# A minibinder against a flavin reductase

The target is the reductase component of p-hydroxyphenylacetate 3-hydroxylase from Alphaproteobacteria, possibly just one domain of it.

Target sequence: MSFDSEKYRQALGRFATGVTIVTGLTAEDQPVGVTVNAFASVSLDPPLVLICLANDTGSLEAFTKGDRFAVNILENNQRELSESFAGPRDHKFKNQPYEKWDSDCPILPGCLVNLECTRINVMEGGDHVIVLGRVDRIERAADGQPLLYFKSAYGRLGDD

The site consists mostly of loops, including Phe93 to Asp102 and Pro109 to Cys111, beside a helix bearing Glu80 and Leu81. The 64-residue binder meets it with an extended N-terminal segment, two helices and the loop between them.

Starting binder: RRFGYNFEFDSPEEAVESLEFFRRSNAGRARRKAPRILEEEMLEAVVEYLEENGAYDLAEEVLQ

Structure prediction before any mutation:
Amino acid sequence: MSFDSEKYRQALGRFATGVTIVTGLTAEDQPVGVTVNAFASVSLDPPLVLICLANDTGSLEAFTKGDRFAVNILENNQRELSESFAGPRDHKFKNQPYEKWDSDCPILPGCLVNLECTRINVMEGGDHVIVLGRVDRIERAADGQPLLYFKSAYGRLGDD
Amino acid sequence: RRFGYNFEFDSPEEAVESLEFFRRSNAGRARRKAPRILEEEMLEAVVEYLEENGAYDLAEEVLQ
Repeated sequence: MSFDSEKYRQALGRFATGVTIVTGLTAEDQPVGVTVNAFASVSLDPPLVLICLANDTGSLEAFTKGDRFAVNILENNQRELSESFAGPRDHKFKNQPYEKWDSDCPILPGCLVNLECTRINVMEGGDHVIVLGRVDRIERAADGQPLLYFKSAYGRLGDD
Repeated sequence: RRFGYNFEFDSPEEAVESLEFFRRSNAGRARRKAPRILEEEMLEAVVEYLEENGAYDLAEEVLQ
């Protein structure tokens, strides 16, 4: 028989990831954002990345129908920011300032890396969608360490 | 440089907490210009709100 969802989630949680907040705009040009750890680099030339969003994401259409989005890769002091953008909270951008680059998509301050993207394709992935983006602009912090996610908990890089 | 923000404070306590949250979570280790500019704009908005609502002691505290 098949495995249950708990066994599946625990197995996948052993793959440590960084944490991102993906940001975009509604059809009414209102900022949206959601915390995502399902992020991967796809290609160097052209520079492509992907994100995966659950089908029940409240702001899903901003990412499946909007032209642009951003990926904000979090620094290790941004756990609270990650928590504030997780789940279905209203008014996530109330009192949350941000930068705008070539688009009006939010570029969140203080991040380890920000990527501004053009949506290239949207693909179905069971109970998620996969959004493929071309990276148009990058900014990387000169130093800093990533916020990590491992075994369904936030973590940090160890000493090496 | 272009920025987005919508500062709406419902109380002096919320204004102070919003500024403190930004400082904990948005300043970043790299000390880039944009986070510093945004912090200055938020501080100005918070101080203005606190003074307009008679919270002068809190306004003085956040300026330290």

All structures and binding outcomes here come from computation, not measurement. Mutations are always in the binder. Each mutant is built on and compared with the reference, the best design so far.

## The N-terminal segment and the connecting loop

The first mutant is Phe3Tyr/Arg29Phe/Ala34Asp. Phe3 and Ala34 rest against target Glu99, while Arg29 grazes target Glu75. The change is probably neutral for binding. Tyr3 keeps its contact, and Phe29 covers target Glu75, Gly110 and Ala141. Asp34 puts a negative charge near target Glu99, which may offset the added packing.

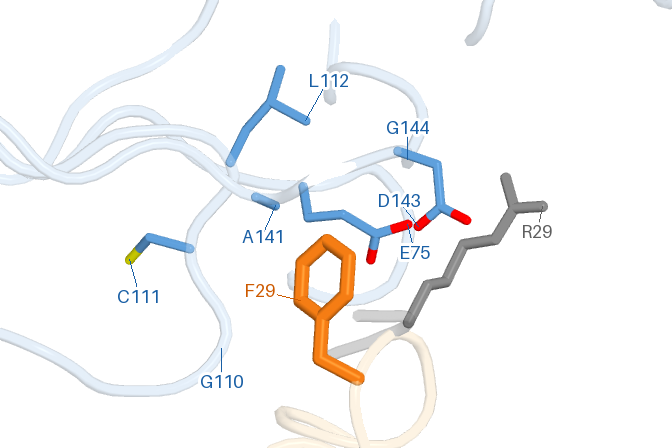
Arg29Phe near target Glu75, Gly110 and Ala141, with the old side chain gray, the new one orange and target residues blue. Throughout, dashed lines are the polar contacts of just the one model drawn; some don't hold up in repeat predictions, and the text doesn't count them.

In Gly4Val/Pro35Val, Gly4 makes a backbone hydrogen bond with target Tyr98, and Pro35, in helix 2, lies against target Pro109. Predicted binding is level with the reference. Val4 keeps the bond and adds packing against target Tyr98 and Lys100, while Val35 only brushes the target. A gain and a loss may cancel.

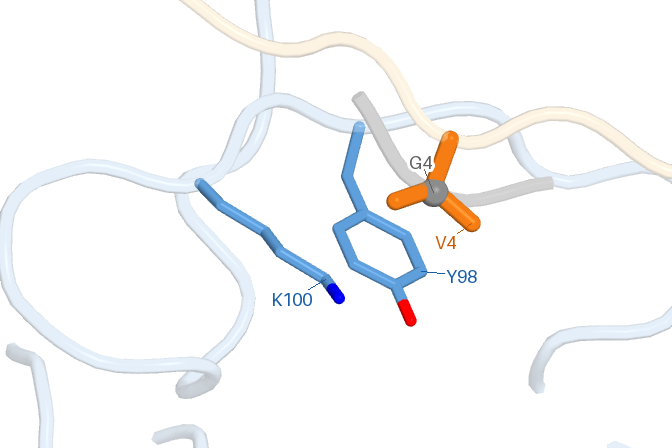
Gly4Val beside target Tyr98 and Lys100.

## Target Pro97 and its surroundings

Phe7Gln/Leu38Tyr replaces two hydrophobic residues. Phe7 touches target Pro97, and Leu38, in helix 2, sits against target Pro97, Tyr98 and Pro109. Computed binding is far weaker. Gln7 just reaches target Asn95, and Tyr38 contacts target Glu99 instead of the prolines. Losing nonpolar cover over this patch is the likely cost, though either mutation could be responsible.

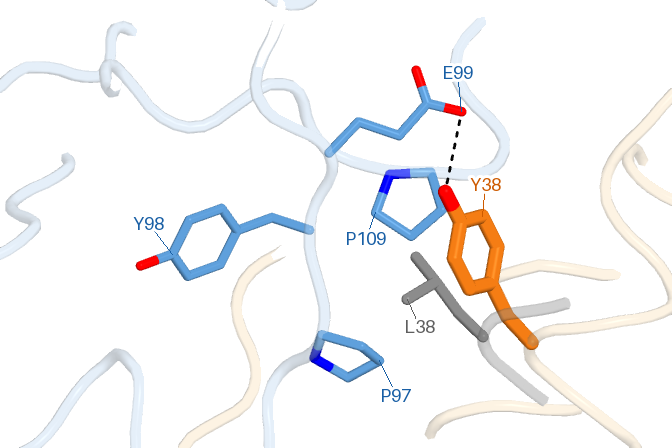
Leu38Tyr with target Pro97, Tyr98, Glu99 and Pro109.

Next is Tyr5Phe/Arg29Leu/Arg32Phe. Tyr5 lies on target Pro97, and Arg29 skims target Glu75. Arg32 bonds to the backbone of target Cys111 and forms a salt bridge with target Glu139. Introducing these mutations preserves the predicted affinity. Phe5 stays on the proline, suggesting that the hydroxyl is dispensable. Leu29 and Phe32 both meet target Ala141, perhaps replacing the lost polar bonds with packing.

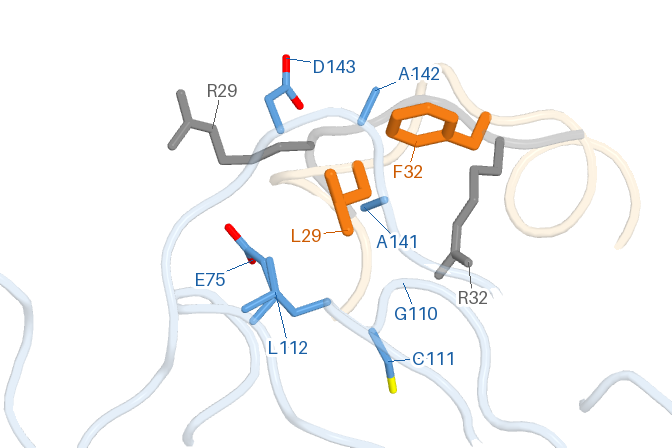
Arg29Leu and Arg32Phe near target Glu75, Cys111 and Ala141.

Tyr5Arg/Ala34Glu/Leu38His alters the residues touching target Pro97, Glu99 and the proline patch, respectively. This is probably a much worse binder, and the model cannot place it reliably, so its contacts are unknown. Polar groups at positions 5 and 38 plausibly suit the prolines poorly, and Glu34 may repel target Glu99.

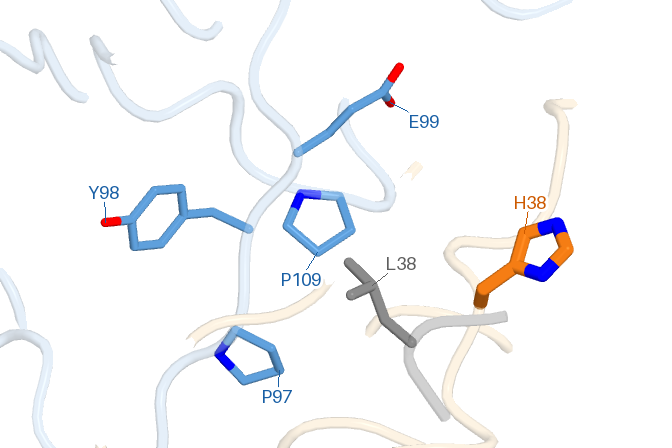
Leu38His, overlaid on the earlier design's pose, with target Pro97, Tyr98 and Pro109.

Phe7Ser/Ala34Gln changes the ring on target Pro97 and the methyl group beside target Glu99. Predicted binding falls far below the reference, with no trustworthy bound arrangement. Position 34 has already tolerated aspartate, and both polar replacements of Phe7 accompany large losses. Suspicion therefore falls on the missing ring, without proof.

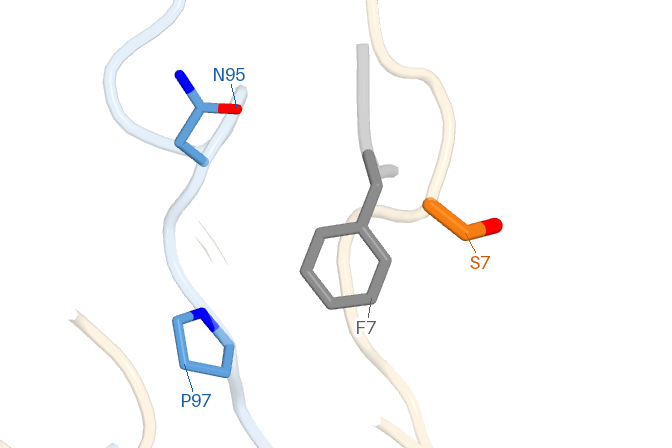
Phe7Ser near target Asn95 and Pro97.

## Helix contacts and neighboring loops

In Asn26Lys/Arg32Glu, Asn26 of helix 1 hydrogen-bonds to target Gln96 and Gly110 and touches target Pro109. Arg32 engages target Cys111 and Glu139. The computed binding is essentially unaltered. Lys26 makes only glancing contact and Glu32 none that lasts, but binder Arg29 now bonds to the backbone of target Cys111. A neighbor may be compensating.

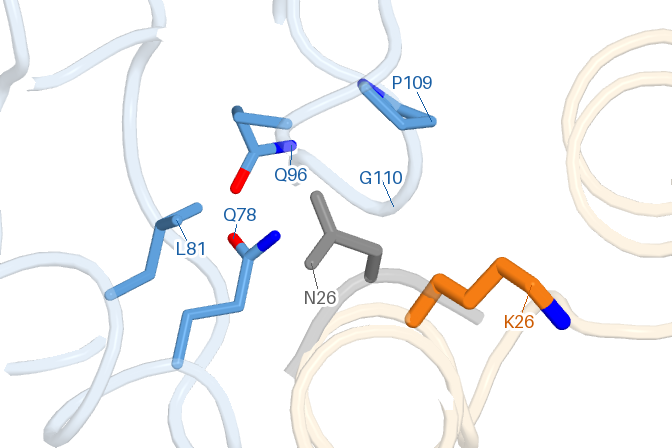
Asn26Lys with target Gln96, Pro109 and Gly110.

Phe3Ile/Phe9Leu/Leu38Lys replaces rings lying on target Glu99 and Asn95, along with the leucine on the proline patch. These mutations sharply lower the predicted affinity and leave the binder's placement uncertain. Burying lysine's charge against prolines would be costly, but the two lost rings may also contribute.

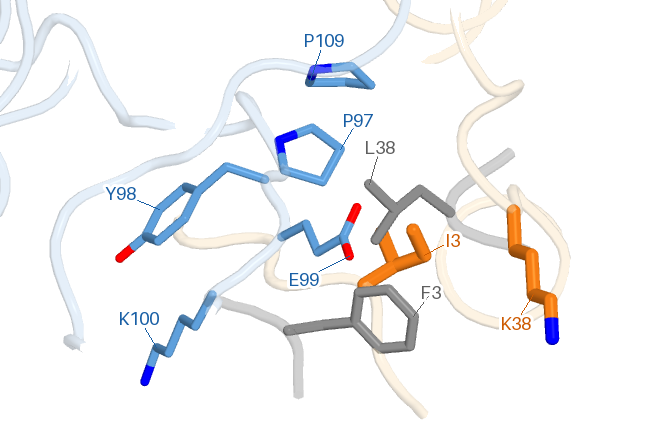
Leu38Lys and Phe3Ile, overlaid on the earlier design's pose, near target Pro97, Glu99 and Pro109.

In Asn6Gln/Met42Leu, Asn6 pairs its backbone with target Asn95, and Met42 reaches from helix 2 to target Asn95 and Pro97. The effect on binding is probably neutral. Gln6 keeps the backbone bond, which needs no particular side chain. Leu42 has no stable contact, while binder Phe7 and Ser18 pick up target Asn95 and may make up the difference.

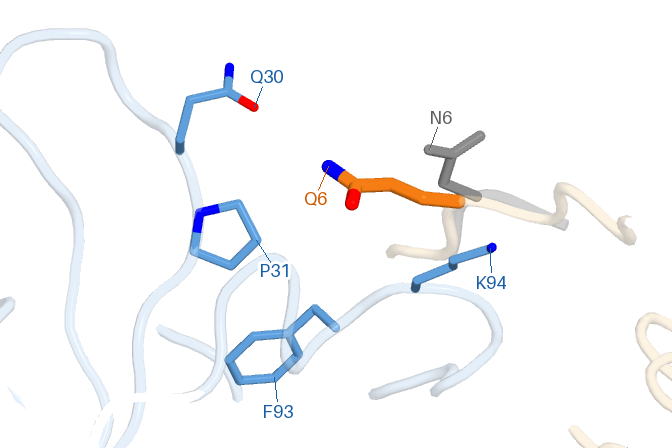
Asn6Gln near target Phe93 and Lys94.

Now consider Glu8Asp/Ser25Asn/Arg29Ser. The backbones of Glu8 and Ser25 bond to target Asn95 and Gln78, respectively, and Arg29 lightly touches target Glu75. Predicted binding rises, and this mutant becomes the reference. Both backbone bonds survive, and Ser29 meets target Gly110. Asn25, in helix 1, adds packing against target Gln78 and Leu81 and a hydrogen bond to the latter's backbone. Its longer amide side chain offers a plausible explanation, although no mutant isolates it.

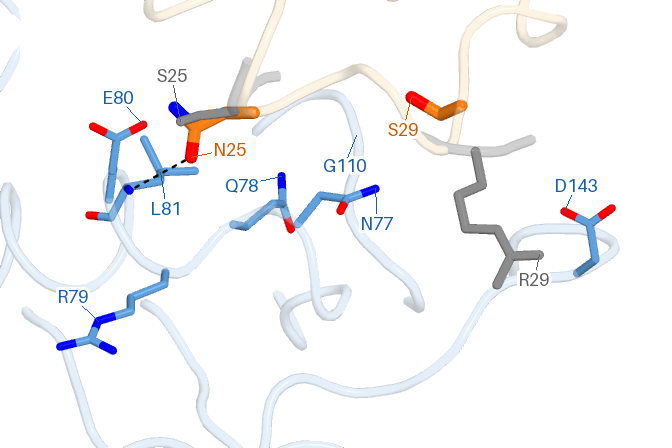
Ser25Asn and Arg29Ser near target Gln78, Leu81 and Gly110.

## Along target Lys94 to Asp104

In Asp10Asn/Leu38Arg, Asp10 forms a salt bridge with target Lys94, and Leu38 covers target Pro97, Tyr98 and Pro109. Computed binding is far weaker, and no dependable pose emerges. As with lysine, a charge at position 38 probably mismatches the nonpolar patch. Removing the charge of Asp10 could add to the loss.

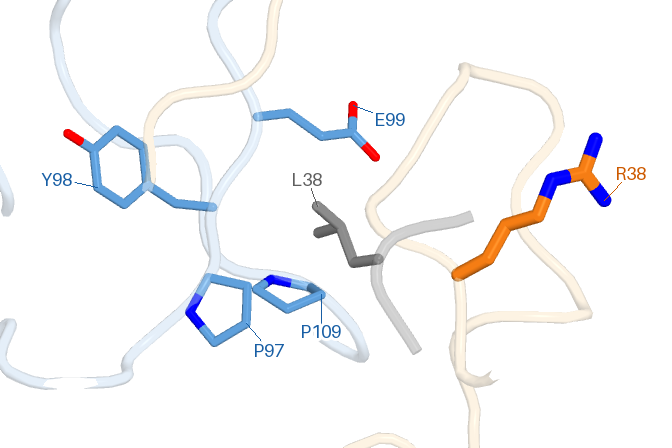
Leu38Arg with target Pro97, Tyr98 and Pro109.

Arg1Asn/Arg2Gln changes the binder's tip. In the reference, Arg1 and Arg2 form salt bridges with target Glu99 and Asp104, respectively. Arg2 also contacts target Lys100 and bonds to the backbones of target Trp101 and Ser103. The mutations lower the predicted affinity. Gln2 retains only the packing and backbone pairing with target Lys100, which Asn1 scarcely reaches. This acidic stretch appears to favor positive charge.

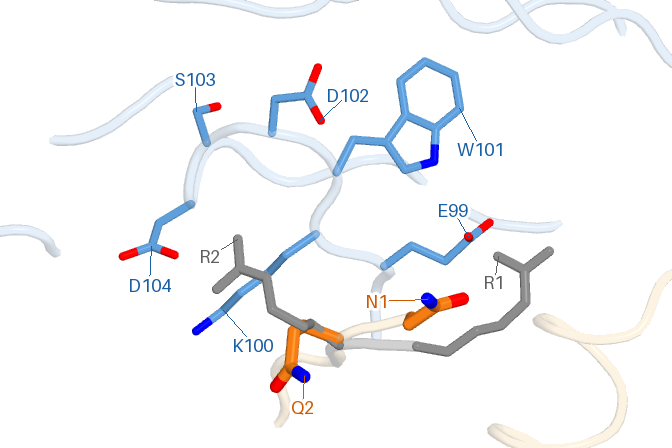
Arg1Asn and Arg2Gln near target Glu99, Lys100 and Asp104.

Tyr5His/Arg32Lys alters the ring on target Pro97 and the arginine bonded to target Cys111 and Glu139. It is probably a neutral change for binding. His5 still lies on the proline, so several kinds of ring seem to serve. Lys32 holds no lasting contact, further suggesting that the bonds of Arg32 contribute little.

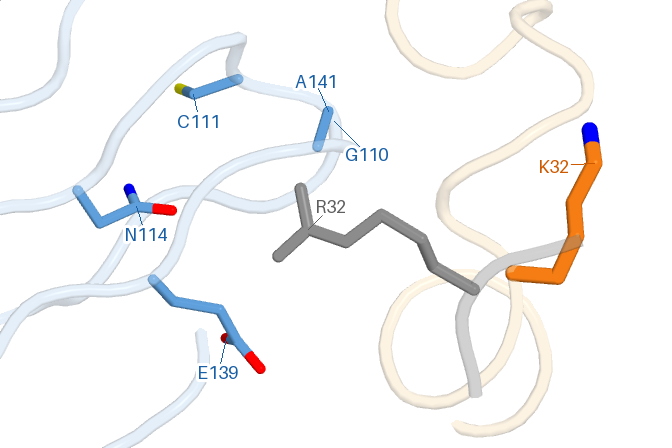
Arg32Lys near target Cys111, Glu139 and Ala141.

Gly4Val/Leu38Met revisits the glycine paired with target Tyr98 and the leucine on the proline patch. Predicted binding goes up, making this the new reference. Val4 again adds packing against target Tyr98 and Lys100. Met38 keeps the leucine's partners and also reaches target Glu99, as a flexible, nonpolar chain plausibly can. Binder Phe7 loses its contact with target Pro97, so any need for that ring may be indirect. Gly4Val was earlier neutral alongside Pro35Val, but neither pairing separates the contributions.

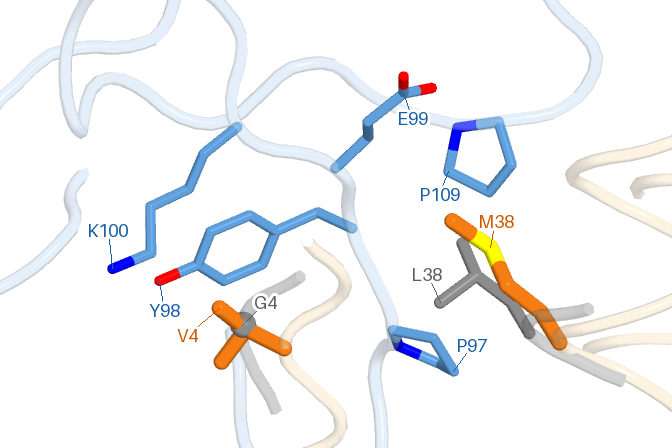
Gly4Val and Leu38Met with target Pro97, Tyr98, Lys100 and Pro109.

## The flanks of the interface

In Ser29Met/Arg31Glu/Ala34Asn, Ser29 and Ala34 only skim target Gly110 and Glu99, respectively, and Arg31 has no stable partner. Computed binding is about unchanged. Met29 spreads over target Glu75, Gly110 and Ala141, Asn34 hydrogen-bonds to target Glu99, and Glu31 stays free. Contacts lost by binder Arg2, Arg32 and Met42 may offset these additions.

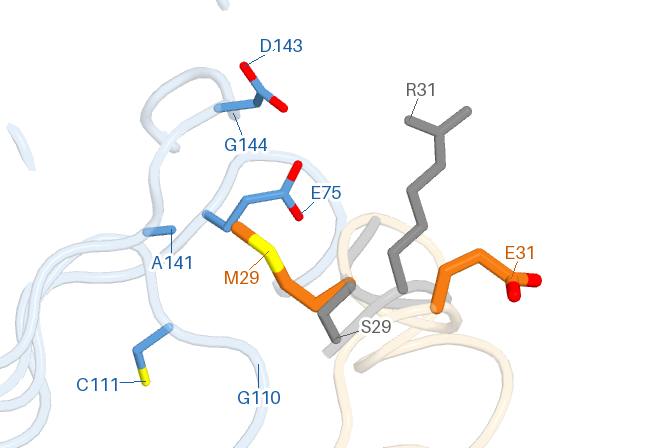
Ser29Met and Arg31Glu near target Glu75, Gly110 and Ala141.

Phe3Tyr/Asp8Asn concerns the ring on target Glu99 and an aspartate that touches target Lys94 and bonds through its backbone to target Asn95. The mutant keeps the predicted affinity. Both new residues preserve these contacts, suggesting that position 8 does not need a charge.

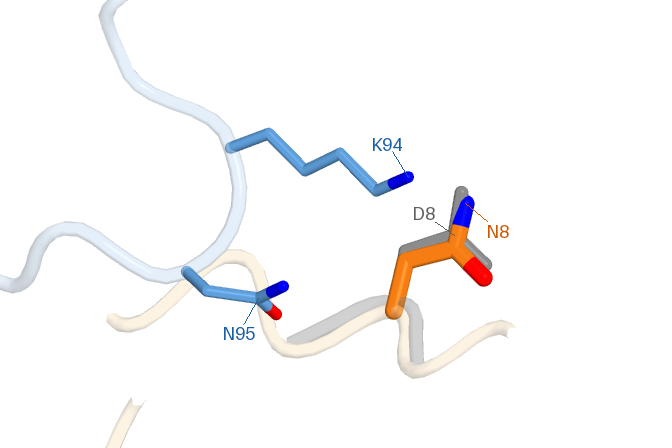
Asp8Asn beside target Lys94 and Asn95.

Phe3His/Asp8Asn/Glu14Leu changes those same positions plus Glu14, which forms a salt bridge from helix 1 to target Lys94. This is probably a worse binder. Asn8 keeps its contacts, but His3 only grazes target Tyr98 and Glu99, and Leu14 loses hold of the target. Since Asp8Asn was just tolerated, the smaller ring, the missing salt bridge or both are the likelier causes.

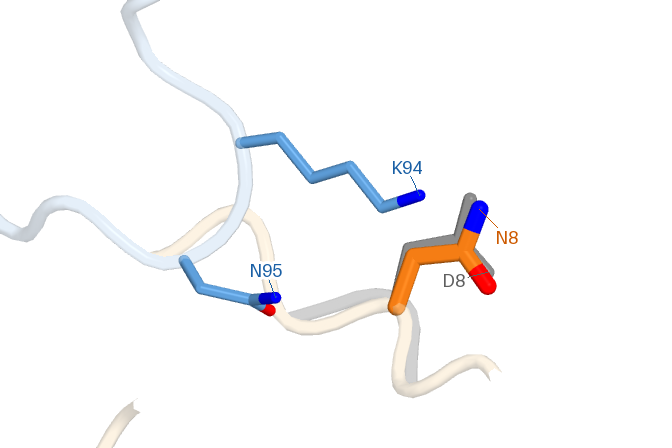
Asp8Asn with target Lys94 and Asn95.

Asp8Asn/Ser29Met combines the position beside target Lys94 and Asn95 with the serine grazing target Gly110. Predicted binding stays level with the reference. Asn8 behaves as before, and Met29 contacts target Glu75, Gly110, Leu112 and Ala141. Once again, a large hydrophobic residue at position 29 adds contact without an evident benefit.

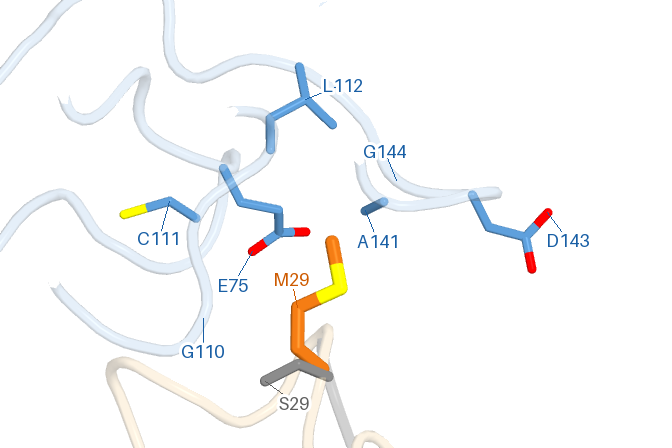
Ser29Met near target Glu75, Gly110, Leu112 and Ala141.

## What the target asks of a binder

The best design carries Gly4Val/Glu8Asp/Ser25Asn/Arg29Ser/Leu38Met. It is predicted to bind better than the starting design, and its interface is modelled with confidence.

Final binder: RRFVYNFDFDSPEEAVESLEFFRRNNAGSARRKAPRIMEEEMLEAVVEYLEENGAYDLAEEVLQ

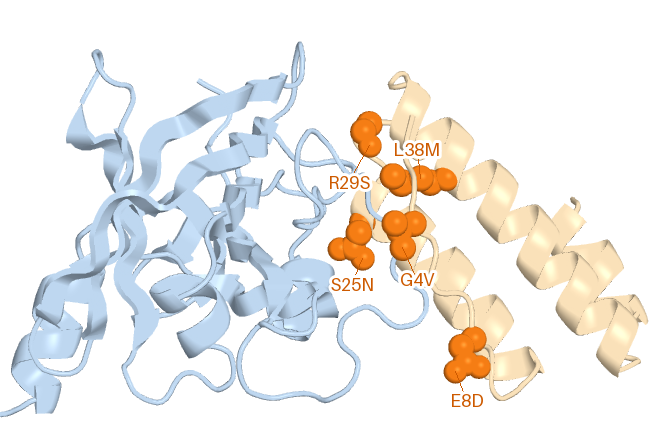
The final complex, with the target pale blue, the binder pale orange and side chains that differ from the start as orange spheres.

The predictions favor an extended segment that pairs its backbone with target Asn95, Tyr98 and Lys100, together with nonpolar cover for target Pro97 and Pro109. At binder position 38 they favor methionine or leucine, since every mutant with a ring or charge there fares far worse. They also favor phenylalanine or tyrosine at 3, valine at 4, a ring at 5, phenylalanine at 7 and asparagine at 25. These preferences are all inferred from combined mutations.

Around that core, the predictions favor positive charge at the binder's tip, facing target Glu99 and Asp104, and more tentatively acids at 10 and 14, facing target Lys94. Binder Phe21, Phe22 and Arg24 keep their contacts but are never varied. Positions 29 and 32 accept very different side chains, and enlarging them brings no predicted gain. The changes to avoid are charges on the proline patch, polar replacements for Phe7 and removal of both N-terminal arginines.